# Reshaping a minibinder against a hemerythrin-like protein

The starting design was a 91-residue helical minibinder that laid its second and fourth helices against a largely helical surface of a hemerythrin-like domain-containing protein from Gammaproteobacteria.

Target sequence: MKMQWTDEYEIGIGVIDGQHQRIVEYINRIDDFEQSGDQEAMNDVLASLVDYTLSHFAFEEALMEDVGYQELAEHKLTHDSFRRQIERLKARHDQGEKVAVELSEMLLTWLLKHIMTDDQSYAPQVRKQLLTTPMQEQKNWVRRATERFFS

Starting binder sequence: MSSSFEKFKFSGGMSRDLLFMMAVAYELIEILIARSGPNDPKVQTAISLFDTAQDYADDNDDDDDDEFYEFMESLLPFLFDLMLEMKRRRS

Modelled complex:
Amino acid sequence: MKMQWTDEYEIGIGVIDGQHQRIVEYINRIDDFEQSGDQEAMNDVLASLVDYTLSHFAFEEALMEDVGYQELAEHKLTHDSFRRQIERLKARHDQGEKVAVELSEMLLTWLLKHIMTDDQSYAPQVRKQLLTTPMQEQKNWVRRATERFFS
Amino acid sequence: MSSSFEKFKFSGGMSRDLLFMMAVAYELIEILIARSGPNDPKVQTAISLFDTAQDYADDNDDDDDDEFYEFMESLLPFLFDLMLEMKRRRS
């Protein structure tokens, strides 16, 4: 399943928009490796897709925390629900099942809806904070969000 | 604190989004250096790309923010990928 990224999915936060595009690039690469049958490359890209997606959730949550987004708890529930689905697929993968295409299709469907609803909802508050936050506080934001991604 | 953030002069042509993207890129590279050392070829590539980003930021032509933005949109995912690659090597 190949998807071409367009500007309609951008929320206006360049770091996040780039992360979303990268996730879609991983999803498209899974389709390529499915056709080639290279299972070792498929396992590598699946691991990268999972790690990037989970780290992306953590980065978004850190931004929402720092701006005091009032609906953070509800937004996190959508991430937690998807995290649990990933964990179930990982358990099946550990038992030898081929789950990469299933995960990529599930993630693409979920991600596009999530971007256009839940992410659009928080984006204005983060964009406003970027315009008004003193540079020193912005450095602290960056450190906290980046560390969350890497954790 | 790195002085590279202090080198950015806030101008009418540079958006706060671009500044935020630069700050994230810098932090990612600091982590990469701490984890892999400055001599790692992928770290050296990342530093070279950040130098290119700084050249965009230092350019007096404020109308070129679209090229700068596009560059940062490609640089940041690359840096995040490197971080995840290093995280996997350490786990």

On binder helix 2, Phe20, Met21 and Val24 gathered around target Val15, while Arg16 hydrogen-bonded to the backbone of target Leu130 and Thr133. On helix 4, Phe80 and Leu84 met target Tyr52 and Phe149, and Asp81 formed a salt bridge with target Arg22.

All structures and binding outcomes here were computed by a prediction model, not measured. Each variant was built on, and compared with, the best design so far, called the reference.

## 1. L28Y, P77A and L84D

Together, L28Y, P77A and L84D were predicted to diminish binding sharply. The model could not place the variant reliably, leaving no new contacts to interpret. In the reference, binder Leu28 touched target Thr146, Pro77 lay against Gly18 and Arg22, and Leu84 against Asp51, Tyr52 and Phe149. An aspartate at 84 would bring negative charge beside target Asp51, a plausible liability.

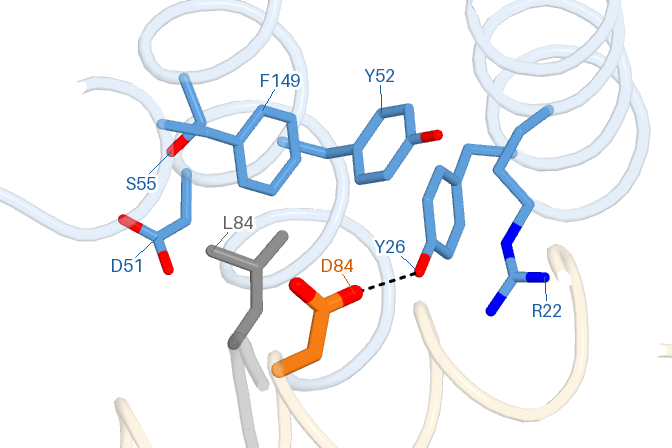
L84D near target Asp51, Tyr52 and Phe149, with the old side chain gray, the new one orange and target residues blue. Dashes in these pictures mark polar contacts in a single prediction; the description keeps to bonds found in a majority of the models.

## 2. F20I, P77H and K87Q

The variant carrying F20I, P77H and K87Q was a poorer predicted binder. Binder Ile20 reached target Trp141 but gave up Val15, as did neighboring Met21. His77 kept only target Arg22, and Gln87 hydrogen-bonded to the backbone of target Phe150 instead of Ser151. Thinner hydrophobic cover over Val15 may have contributed.

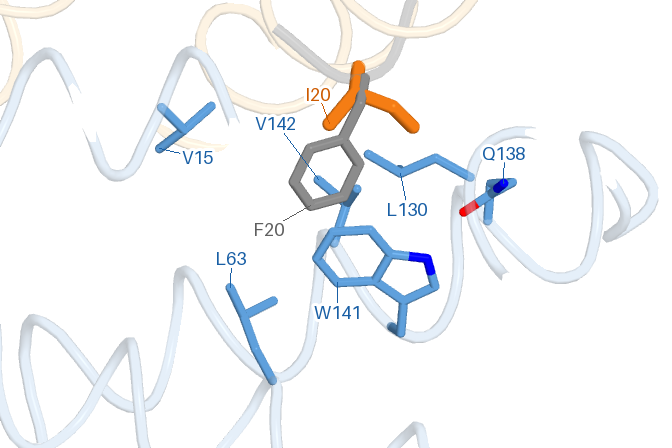
F20I among target Val15, Leu130, Gln138, Trp141 and Val142.

## 3. M21Y, F80W and D81W

With M21Y, F80W and D81W, the design was far less likely to bind, by the model, and no dependable arrangement emerged. Binder Met21 had covered target Gly14 and Val15, Phe80 had nestled among Val15, Gln19, Tyr52, Phe59 and Phe149, and Asp81 had engaged Arg22 and Tyr26. Larger rings at all these positions may have overcrowded the interface.

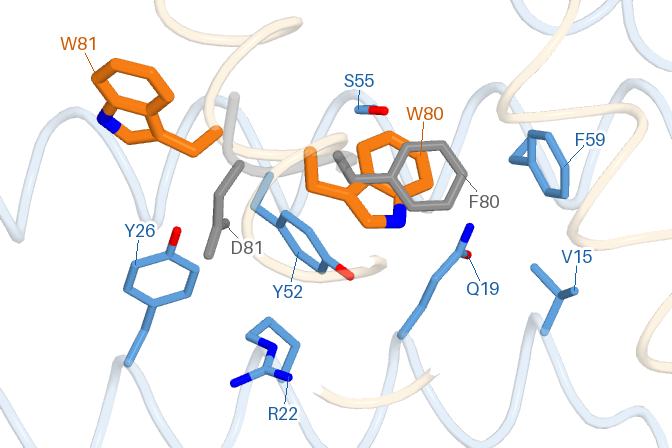
F80W and D81W near target Val15, Arg22, Tyr26, Tyr52 and Phe59.

## 4. F5H, A23V and L28G

Combining F5H, A23V and L28G left predicted binding essentially unchanged, and the starting design remained the reference. Binder position 5 had no stable target contact either way, and Val23 touched target Val142 as alanine had. Gly28 nearly lost target Thr146, but binder Ile31 picked it up, perhaps making the leucine dispensable.

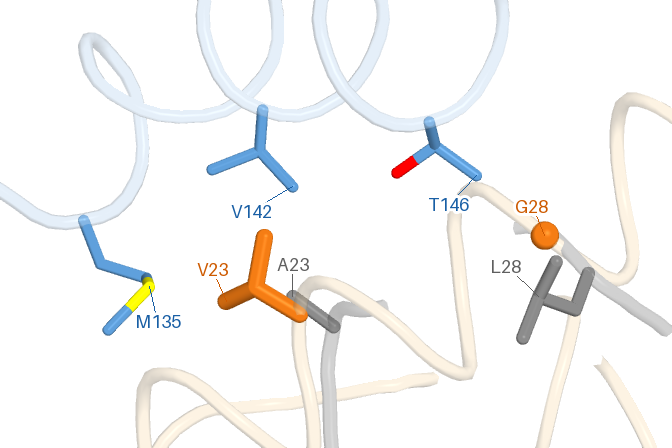
A23V and L28G beside target Met135, Val142 and Thr146.

## 5. F5N and D17G

F5N with D17G was expected to hurt. Binder position 5 again stayed clear of the target, while Gly17 lost the aspartate's hydrogen bond to the backbone of target Gly14. Binder Tyr69 took up a bond there, apparently without compensating. Glycine may also have loosened helix 2.

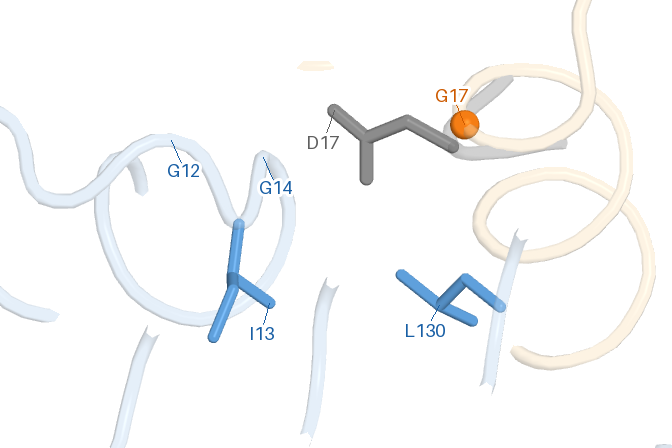
D17G beside target Gly12, Ile13 and Gly14.

## 6. R16N, D17H and D81W

The combination of R16N, D17H and D81W was inferior by the score. Binder Asn16 preserved the backbone bonds to target Leu130 and Thr133 but lost Leu131 and Gln138, and His17 dropped the bond to Gly14. Trp81 still met target Arg22 and Tyr26, though it could not form a salt bridge. These polar losses seem to have outweighed new packing around target Met135.

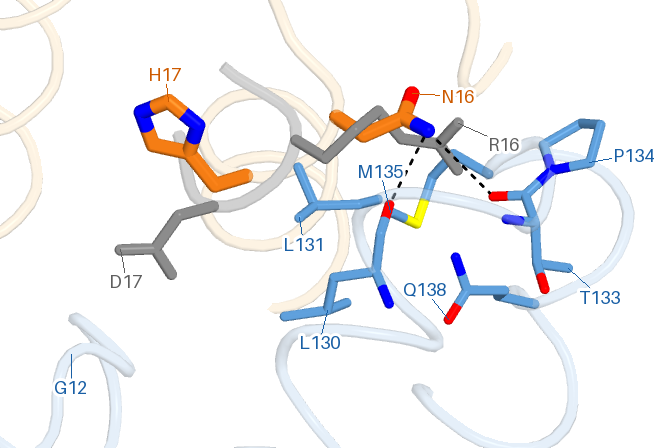
R16N and D17H near target Leu130, Leu131, Thr133 and Gln138.

## 7. R16L, E30V and F80L

Predicted binding fell steeply with R16L, E30V and F80L. Binder Leu16, lacking a polar side chain, lost arginine's hydrogen bonds and retained only target Leu131. The smaller Leu80 no longer reached target Val15 or Phe59. Glu30 had merely grazed target Arg143, so the other substitutions were the likelier causes.

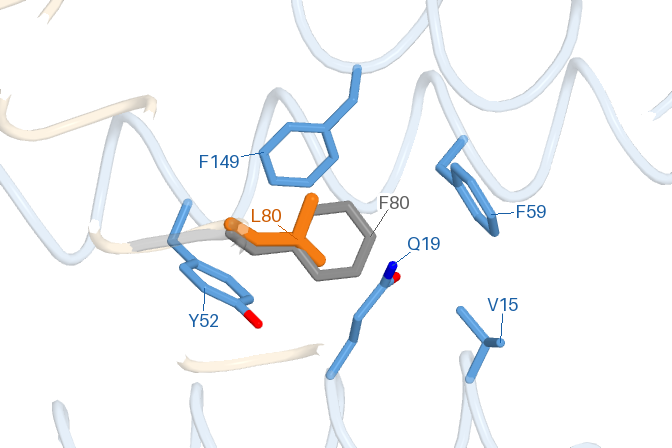
F80L among target Val15, Gln19, Tyr52, Phe59 and Phe149.

## 8. K9L and P77R

K9L and P77R were predicted to boost binding greatly, and both were carried into a new reference. Binder position 9 made no lasting target contact before or after. Where proline had rested on target Gly18 and Arg22, Arg77 lay along Arg22 and formed a salt bridge with Glu25.

That pairing plausibly outweighed the nearby like charge, and removing proline may have steadied helix 4. Binder Phe20 also gained target Ile13, and Ile31 gained Thr146 and Glu147. Neither substitution was tested alone.

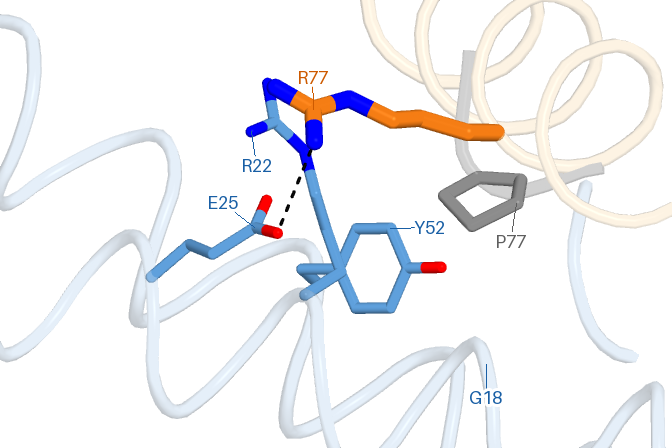
P77R near target Gly18, Arg22 and Glu25.

## 9. L19I, R35P and K87W

Adding L19I, R35P and K87W gave a poorer predicted binder. Binder Ile19 gained target Met135, but Pro35 lost arginine's contact with Phe150 and may have distorted helix 2. Trp87 lay against target Phe150 and bonded to its backbone, yet surrendered the lysine's hydrogen bonds to Ser55 and the Phe149 backbone.

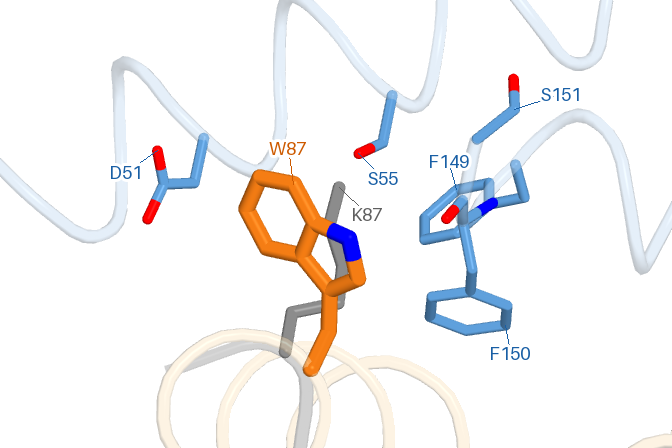
K87W near target Ser55, Phe149 and Phe150.

## 10. A23M, T45K and E73Q

A23M, T45K and E73Q together were expected to help, and this variant became the reference. Binder Met23 spread across target Met135, Gln138, Lys139 and Val142, whereas alanine had reached only Val142 in the starting design. Gln73 donated a hydrogen bond to the backbone of target Gly14, which charged glutamate could not do. Position 45, on helix 3, stayed off the interface. Either the wider packing or the new bond could explain the gain.

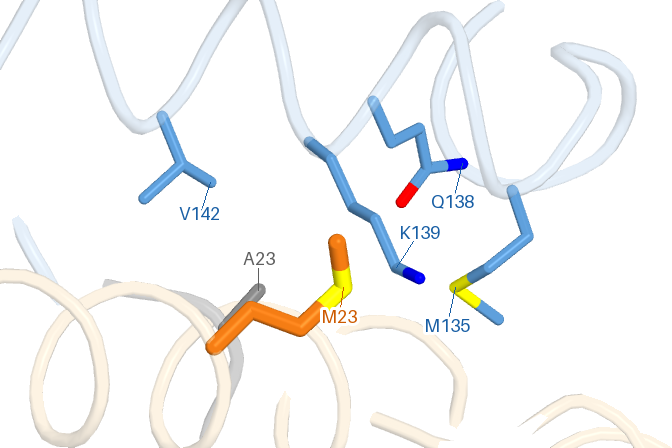
A23M against target Met135, Gln138, Lys139 and Val142.

## 11. L28H, F71L and M83Y

By the model, L28H, F71L and M83Y made binding much less likely. Binder His28 traded target Thr146 for Phe150, and position 71 had no persistent target contact. Tyr83 kept methionine's partners, target Phe149 and Phe150, and added a backbone hydrogen bond to the latter. Binder Met86 lost Phe150 and Phe20 lost Leu63, but the contacts hardly explained so large a drop.

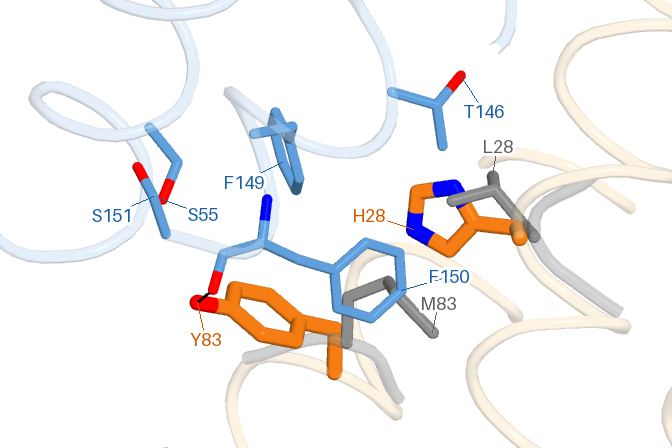
M83Y and L28H around target Thr146, Phe149 and Phe150.

## 12. L76N and M83Y

Pairing L76N with M83Y was far inferior by the score. Binder Asn76 only brushed target Val15, which leucine had covered, and Tyr83 held Phe150 but not Phe149. Nearby, binder Lys87 exchanged its bonds to target Ser55 and Phe149 for one to Ser151. Both ends of the helix 4 contact appeared disturbed.

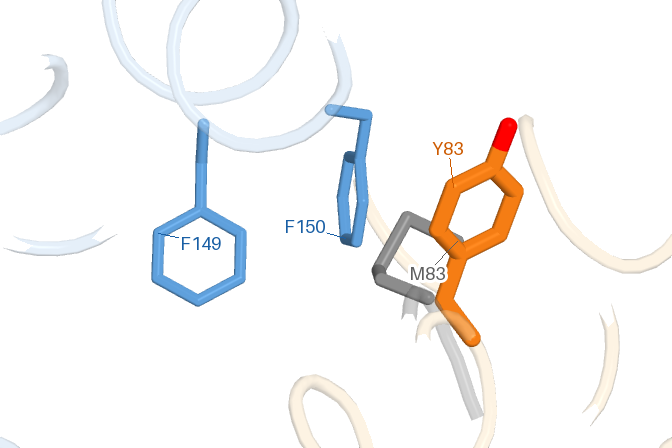
M83Y beside target Phe149 and Phe150.

## 13. M1L, L28F and L84G

M1L, L28F and L84G were predicted to diminish binding. Binder Leu1 shed a marginal contact with target Lys139, while Phe28 kept Thr146 and added Phe149. Gly84 abandoned target Asp51, Tyr52 and Phe149, and binder Met83 also slipped off Phe149. The space left by Leu84 seemed the likeliest cost.

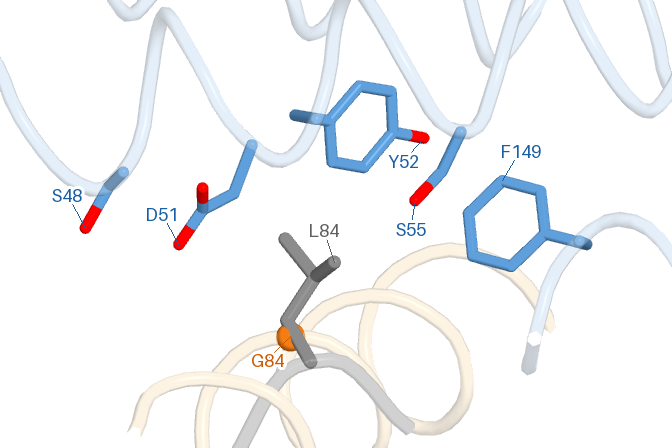
L84G near target Asp51, Tyr52 and Phe149.

## 14. L76N and M86V

L76N with M86V made no appreciable difference to predicted binding, so the reference stood. Binder Asn76 again scarcely reached target Val15, and Val86 preserved methionine's contact with Phe150. This tolerance of Asn76 suggested that Tyr83 had been the main problem in variant 12.

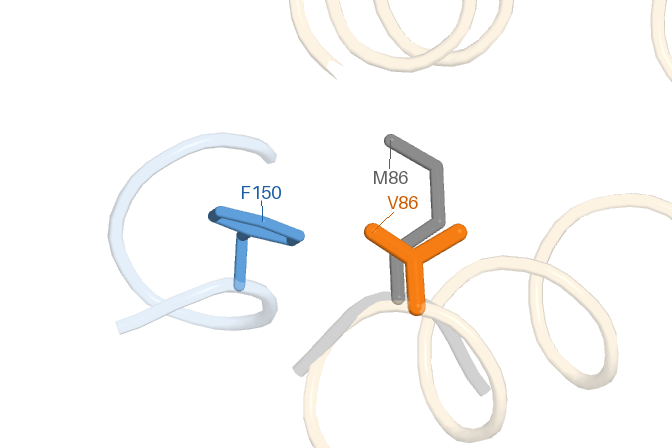
M86V beside target Phe150.

## 15. L49D and M83Y

The variant with L49D and M83Y was expected to bind less well. Binder position 49 lay outside the interface, although a charge there could affect the fold. Tyr83 again lost target Phe149, binder Arg35 and Met86 lost Phe150, and Lys87 lost Ser55. Every variant with Tyr83 fared worse, suggesting that its rigid ring unsettled neighboring contacts, though it was never tested alone.

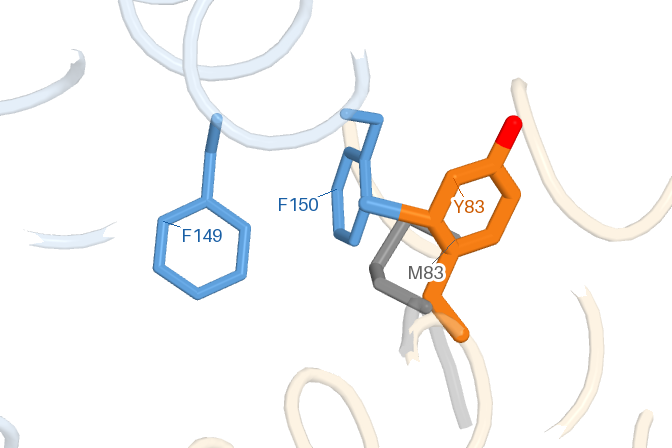
M83Y next to target Phe149 and Phe150.

## The final design

The best design was variant 10, carrying K9L, A23M, T45K, E73Q and P77R. It was a far better predicted binder than the start, with a confidently modelled interface.

Final binder sequence: MSSSFEKFLFSGGMSRDLLFMMMVAYELIEILIARSGPNDPKVQKAISLFDTAQDYADDNDDDDDDEFYEFMQSLLRFLFDLMLEMKRRRS

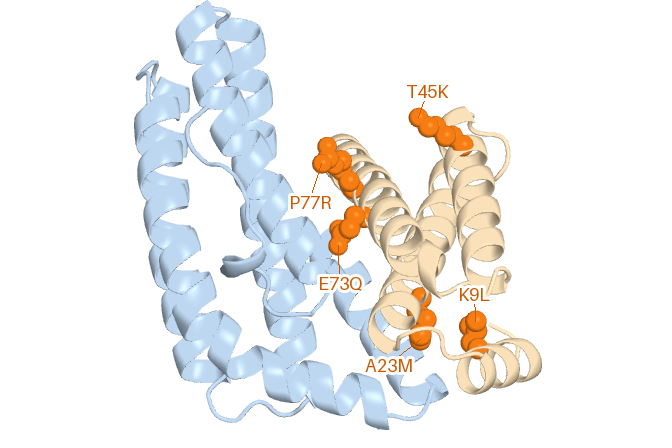
The final complex, with the target pale blue, the binder pale orange and side chains that differ from the start as orange spheres.

## What this target wants

The predictions favored a hydrophobic center, with binder Phe20, Met21 and Val24 over target Val15, Phe80 reaching toward Tyr52 and Phe59, and Met83 and Leu84 against Phe149. A long, flexible side chain at binder position 23 suited the surface from target Met135 to Val142.

Around that center, they favored polar partners: binder Arg16 for the target Leu130 backbone, Asp17 and Gln73 for Gly14, Arg77 for Glu25, Asp81 for Arg22 and Tyr26, and Lys87 for Ser55 and the Phe149 backbone.

Since substitutions always came in groups, individual preferences remain inferences. Glycine at binder position 28, asparagine at 76 and valine at 86 appeared tolerable. The predictions argued against resizing Phe80, putting tyrosine at 83, replacing Leu84 with glycine or aspartate, and stripping polar contacts from positions 16, 17, 81 and 87.